Substitutions in a minibinder against a Streptomyces anti-anti-sigma factor

The binder covers a surface of the Streptomyces anti-anti-sigma factor made of two helices and the loops beside them, with exposed hydrophobic side chains lying among polar and charged ones. All structures and outcomes here are model predictions, and experiments might show different effects on binding.

Target sequence: MDRSDHWPGIGASYARGPLWVIELKGDFDHENVESVAQATALAFRMHEGPVAFDMKALTFCDSSLLNHVLRVARQRRLLLVAVPQQAMRVFELTGTCDYLEMCDSVAEAVGRAARNDG

Starting binder sequence: MTEYEREVLELIQETAKRKGKKLYSVARQQIDNFADFVKAIPDEKSIRFVEVAKSIEKEYPNQ

This is the structural model for those sequences.
């Protein structure tokens, strides 16, 4: 049984240092954003600290994913990693950039989440 | 049409083309997706985005 088929677009979901990291892959819209919600619910059950969405492999999103991302950000410190330009355009057009914390890499996000400046 | 409105239309058109959906359907989905955010955080640009999406929904019926 391949249960990963029930979470299309979700790669690895794992703890790293103070973070729980959820990898997003491919295209997201209203038809498959439920996968991100399921992965987020697991992260919330397994982890009480900051969460990261690793967007390196994200190829497309619209406001469906962004809506979920914003809801998560209201509940936990959320870091977005390697946001591609297409997603950035969505954030800018919707006026949401100022409400999102972004990093270039998981390693950088780990450092920020540890609350240490070094 | 303003430059901002054109950029929003282009985003919706790209989404529609990529997903094989009609423009009004995509515009409606943007409106619905942002309802909770705008209600919670009424940012001027987010409100404007929704207003433009509503205008696009009305202008492109069944497209």
């Amino acid at each position: 049984m391949d249960r990963s088929d029930h979470w299309p677009g979700i790669g690895a979901s794992y703890a790293r240092g103070p973070l729980w990291v959820i990898e997003l892959k491919g295209d997201f819209d209203h038809e498959n954003v439920e996968s991100v919600a399921q992965a987020t619910a697991l992260a919330f059950r397994m982890h009480e600290g900051p969460v990261a969405f690793d967007m390196k492999a994200l190829t497309f999103c619209d406001s469906s994913l962004l809506n979920h991302v914003l809801r998560v950000a209201r509940q936990r410190r959320l870091l977005l990693v390697a946001v591609p330009q297409q997603a950035m355009r969505v954030f800018e057009l919707t006026g949401t950039c100022d409400y999102l914390e972004m990093c270039d890499s998981v390693a950088e996000a780990v450092g920020r989440a540890a609350r240490n400046d070094g | 049409m303003t430059e901002y409105e054109r950029e929003v239309l282009e985003l919706i058109q790209e989404t529609a083309k990529r997903k094989g959906k009609k423009l009004y359907s995509v515009a409606r989905q943007q409106i619905d997706n942002f309802a909770d955010f705008v209600k919670a955080i009424p940012d001027e640009k987010s409100i404007r985005f929704v207003e433009v999406a509503k205008s696009i929904e009305k202008e492109y019926p069944n497209q």

The binder has 63 residues and three helices. Its first helix runs past target R89, V90 and L93 toward the loop residues F60, D27 and D29. Its second lies against target S63 to L70, T96 and Y99, and its third meets the target around T94 and G95. Each design is built from and compared with the working design, the best so far, which at first is the starting binder.

Design 1. E14P replaces a glutamate in the binder's first helix that forms a salt bridge with target R89. The design underperforms by a wide margin in silico and is set aside. P14 only grazes target F60, and binder R18 loses its contact with that ring, although binder K19 picks up target E31. Proline removes the charge and lacks the backbone NH that a helix needs, so the likely cause is a distorted helix on top of the lost salt bridge.

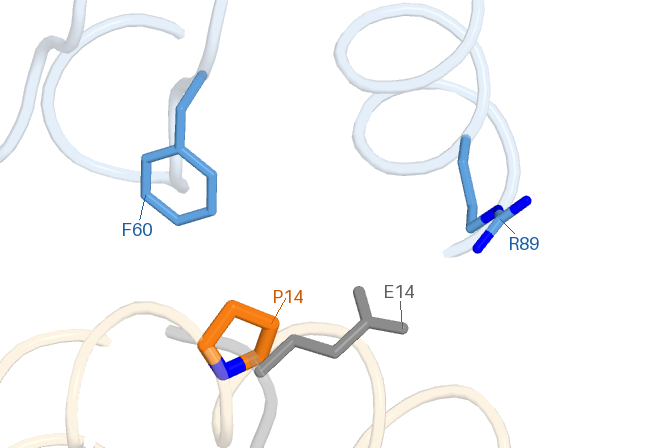
E14P near target F60 and R89, with the old side chain in gray, the new one in orange and target residues in blue. Dashes in these pictures mark polar contacts in a single prediction; the text goes by what most predictions agree on, which may be fewer bonds.

Design 2. Y4V and R18S alter both ends of the first helix. Binder Y4 rests against target L93 and hydrogen bonds to its backbone, while binder R18 pairs with target D27 and lies against F60. This design ranks far worse, and neither substitution is kept. Neither V4 nor S18 holds a lasting contact, and binder K45 lets go of target E92 and L93. Both replacements are probably too short to reach the old partners, but their shares of the loss cannot be separated.

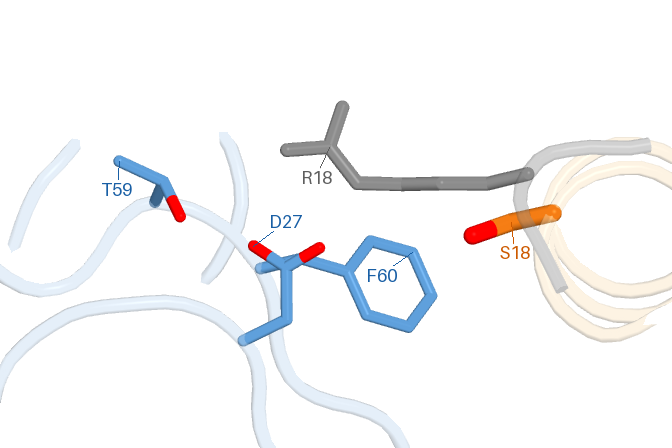
R18S with target D27, T59 and F60.

Design 3. E7W puts a large aromatic side chain in the first helix, where the glutamate leans on target L93. The result ranks far below the working design, so E7 stays. W7 contacts both target R89 and L93, while binder Q29 loses its hydrogen bond to target H30 and binder D43 its packing against Y99. These distant losses may reflect a shift in how this version of the binder sits, but the local contacts do not explain so large a drop.

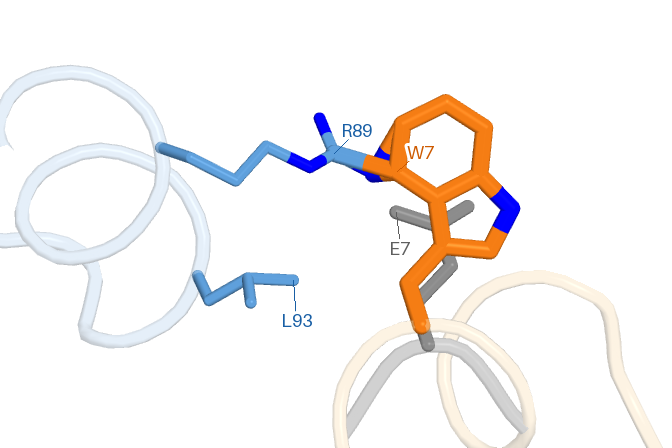
E7W beside target R89 and L93.

Design 4. D36S changes an aspartate in the second helix that has no consistent partner on the target. The ranking is essentially unchanged, and the working design keeps D36. The serine just brushes target N67. This position seems to lie at the margin of the interface, where the negative charge matters little.

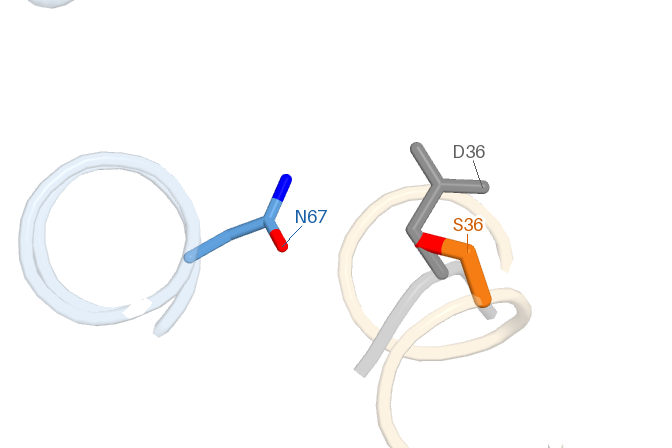
D36S and target N67.

Design 5. F37M replaces a phenylalanine in the second helix that nestles against target L70, T96 and Y99. It underperforms in silico and is dropped. M37 still reaches L70 and T96 but misses Y99. Binder D43 also stops packing against Y99, and binder K45 loses target E92 and L93. Methionine is hydrophobic, but its flexible chain probably fits this patch less fully than the flat phenyl ring.

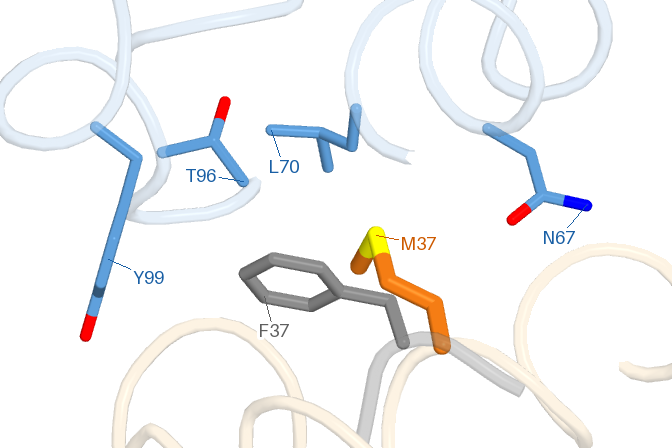
F37M among target N67, L70, T96 and Y99.

Design 6. L11F enlarges a first-helix residue that sits against target V90 and L93. The design ranks about level with the working design, and L11 is retained. F11 keeps those partners and extends to target D62, while binder E7 and K45 lose their hold on L93. There appears to be room for a larger hydrophobic residue, with the added contact perhaps offset by the neighbors' losses.

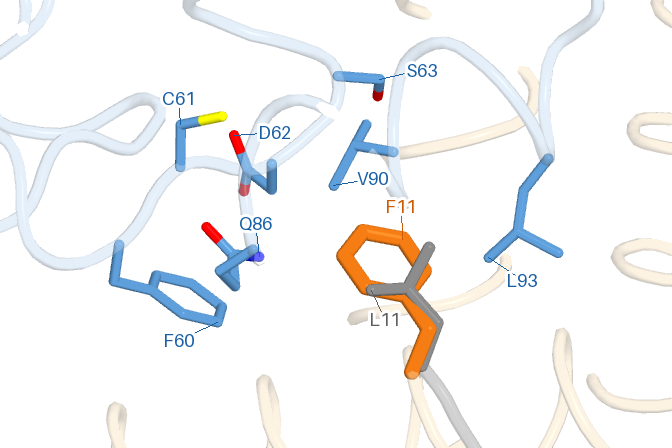
L11F with target F60, D62, V90, L93 and nearby residues.

Design 7. F37Y adds a hydroxyl to the binder ring that meets target L70, T96 and Y99. It ranks worse, leaving F37 in place. Like methionine, tyrosine keeps L70 and T96 and loses Y99. An aromatic ring alone is therefore not enough. The hydroxyl gains no hydrogen bond to the target and may push the ring out of its best position.

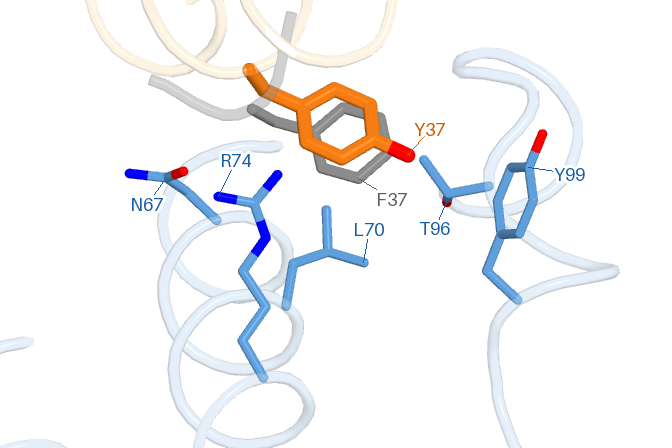
F37Y among target N67, L70, R74, T96 and Y99.

Design 8. Q30Y and N33D come together in the second helix. Binder Q30 hydrogen bonds to target S63, and binder N33 packs and hydrogen bonds with S63 and S64 while its backbone bonds to N67. The pair outperforms the starting binder in silico and becomes the working design. Y30 lies against target S63. D33 hydrogen bonds to S63 and the backbone of S64, and rests against S63 and N67. Binder Q29 shifts its hydrogen bonding from target H30 to D62 and S63, while binder K21 loses its salt bridge to target E31 and binder F34 its contact with S63. A carboxylate suits the exposed backbone NH groups at the start of a helix, and tyrosine offers a broad packing face. Either could help, and the credit belongs to the pair.

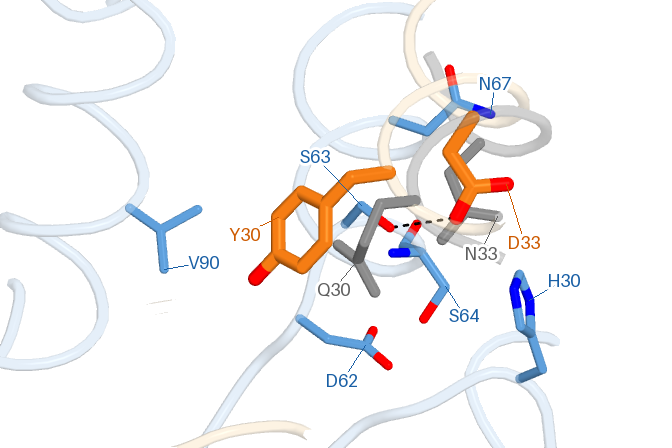
Q30Y and N33D with target H30, D62, S63, S64, N67 and V90.

Design 9. R18K and D33V alter the binder arginine that meets target D27 and F60 and the aspartate that bonds to target S63 and S64. The ranking hardly moves, and neither is carried forward. K18 preserves the salt bridge and the contact with F60. V33 fits against S63 and N67 without hydrogen bonds, binder Y30 gains target T94, and binder Q29 loses its bonds to D62 and S63. Packing may make up for the lost polar contacts, which suggests that aspartate is not essential here, though the two substitutions could mask each other.

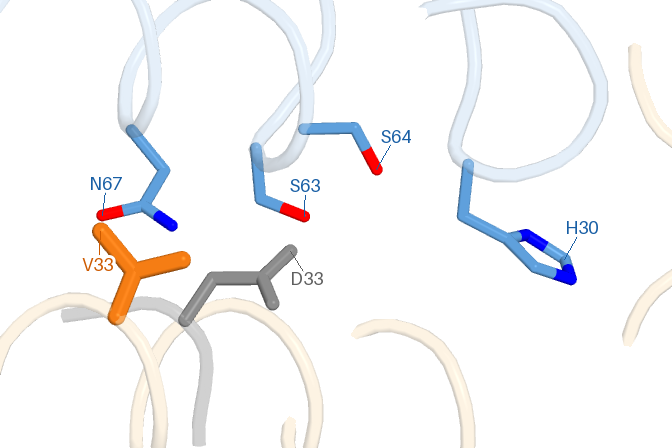
D33V with target H30, S63, S64 and N67.

Design 10. F37P places proline in the second helix, at the phenylalanine that touches target L70, T96 and Y99. The design ranks worse and is discarded. P37 loses that patch and makes only a glancing contact with target R74. The backbone of binder V38 now bonds to R74, and binder F49 reaches target L93. These gains apparently cannot replace the ring's packing, and proline may also bend the helix.

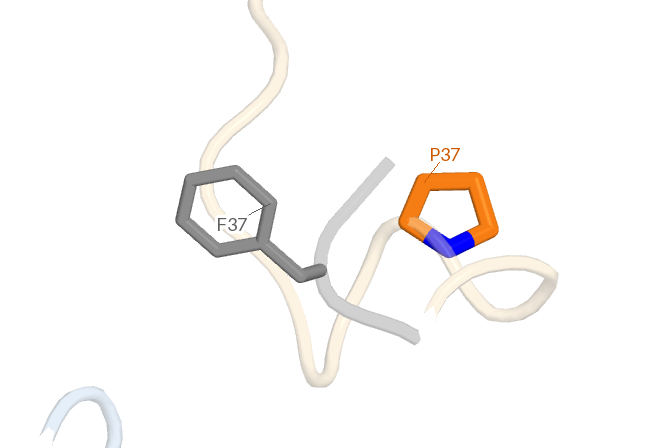
F37P with the earlier binder overlaid on the new pose, where no target residue is near enough to be drawn.

Design 11. E10K reverses the charge of a first-helix residue that forms a salt bridge with target R89. It performs about as well as the working design in silico, and E10 remains. K10 has only a faint contact with the arginine. The salt bridge seems to contribute little, perhaps because long, exposed side chains can turn away into water.

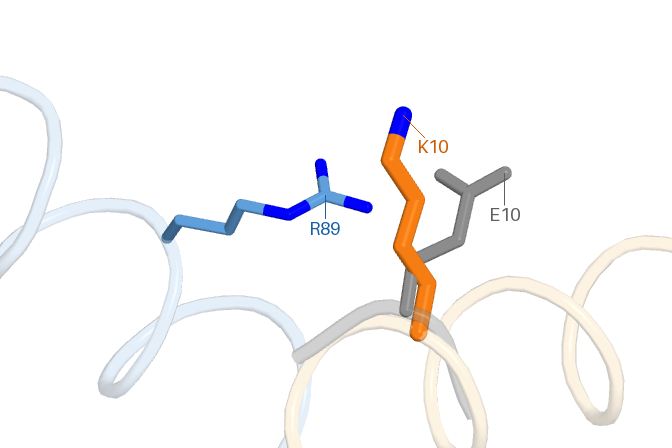
E10K beside target R89.

Design 12. F34L shrinks a second-helix residue that lies against target L66, T94 and T96. This design ranks better and takes over as the working design. L34 itself contacts only T94, but binder Y30 now reaches target V90 and T94. Binder K19 gains a salt bridge with target D27, while binder Q29 loses its bonds to D62 and S63. A plausible reading is that leucine keeps a hydrophobic contact while leaving room for Y30 to settle against the target.

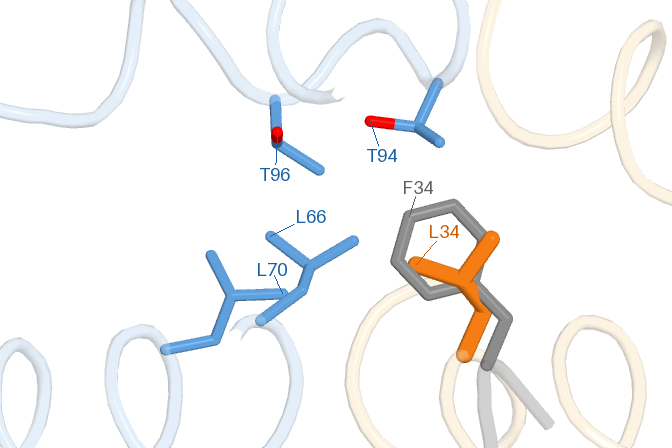
F34L with target L66, L70, T94 and T96.

Design 13. E7W returns, now alongside Y30, D33 and L34. In this setting binder E7 touches target L93 and bonds through its backbone to R89. The ranking shows no real change, so E7 is kept. W7 rests against L93 without the bond to R89. The large penalty of design 3 does not recur, possibly because the revised second helix holds the pose more firmly. Tryptophan brings no benefit in either background.

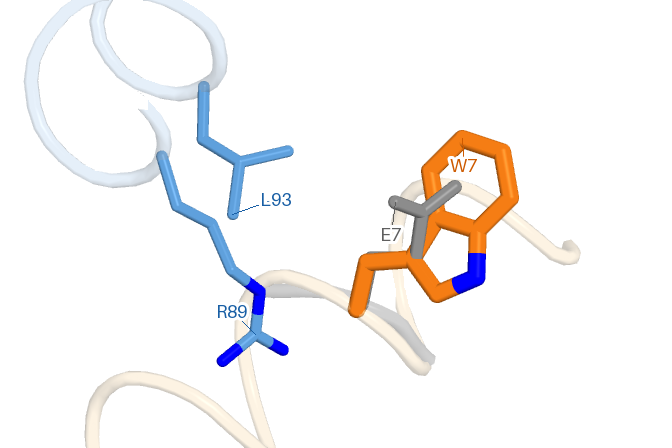
E7W in the working design, beside target R89 and L93.

Design 14. V8Y enlarges a first-helix valine that only skims target L93, and F37L replaces the ring that meets target L70, T96 and Y99. Together they underperform heavily in silico, and both are dropped. Y8 contacts L93, but binder Y4 loses its packing and hydrogen bond there, and L37 retains only L70. Binder Y30 loses target V90, while binder L11 gains it and binder Q29 regains D62 and S63. Y8 may displace Y4, and leucine probably underfills the F37 site. The pairing leaves open which matters more.

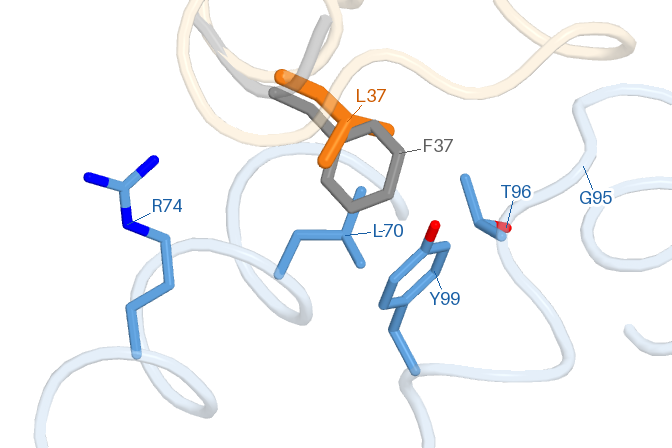
F37L with target L70, R74, G95, T96 and Y99.

Design 15. I41K changes a binder loop residue that touches target Y99, and K45A shortens a third-helix residue that lies against target G95. The design ranks on a par with the working design, which stays as it is. K41 still contacts Y99, probably through the hydrocarbon part of its side chain, and A45 lightly brushes target L93, T94 and G95. Both positions appear tolerant, at least in this combination.

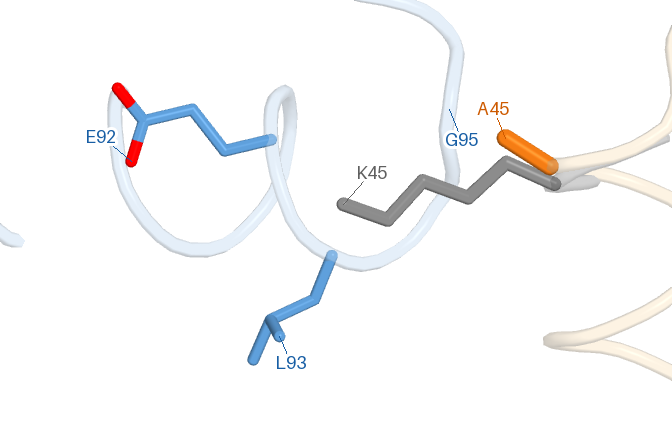
K45A near target E92, L93 and G95.

Design 16. L34A trims the second-helix leucine that contacts target T94 to a methyl group. It ranks worse, so L34 stays. A34 makes no persistent contact. Binder Y30 moves from target V90 and T94 to D62, and binder D33 no longer rests against N67. New hydrogen bonds from binder Q29 to target D62 and binder D36 to target N67 do not rescue it. Taken with design 12, this suggests a size optimum, with phenylalanine crowding the site and alanine leaving a gap.

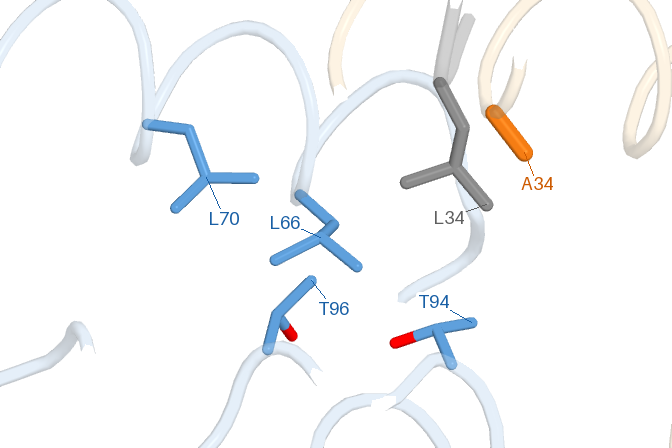
L34A with target L66, L70, T94 and T96.

The best overall is design 12, which carries Q30Y, N33D and F34L. It ranks far better than the starting binder in silico, and its interface is predicted with confidence.

Final binder sequence: MTEYEREVLELIQETAKRKGKKLYSVARQYIDDLADFVKAIPDEKSIRFVEVAKSIEKEYPNQ

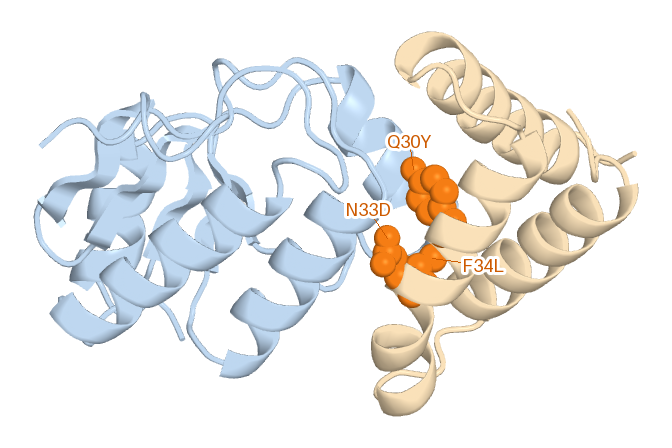
The whole final complex, with the target in pale blue, the binder in pale orange and the side chains that differ from the start as orange spheres.

Against this target, the predictions favor well-fitted hydrophobic packing from the binder's second helix. They prefer phenylalanine at binder position 37, spanning target L70, T96 and Y99, and a medium-sized leucine at 34, against target T94. Tyrosine at 30 covers target S63, V90 and T94, and is favored together with aspartate at 33, beside target S63 and S64, although valine at 33 is tolerated when paired with K18.

Along the first helix, the predictions support keeping Y4 and a hydrophobic residue at 11 against target L93, and a long, positively charged residue at 18 for target D27 and F60. The evidence for positions 4 and 18 comes only from paired substitutions. Binder positions 10, 36, 41 and 45 look more permissive. The predictions argue against proline within these helices, any of the tested replacements for F37, shrinking position 34 to alanine, and adding bulk at 7 or 8 merely to touch more of the target.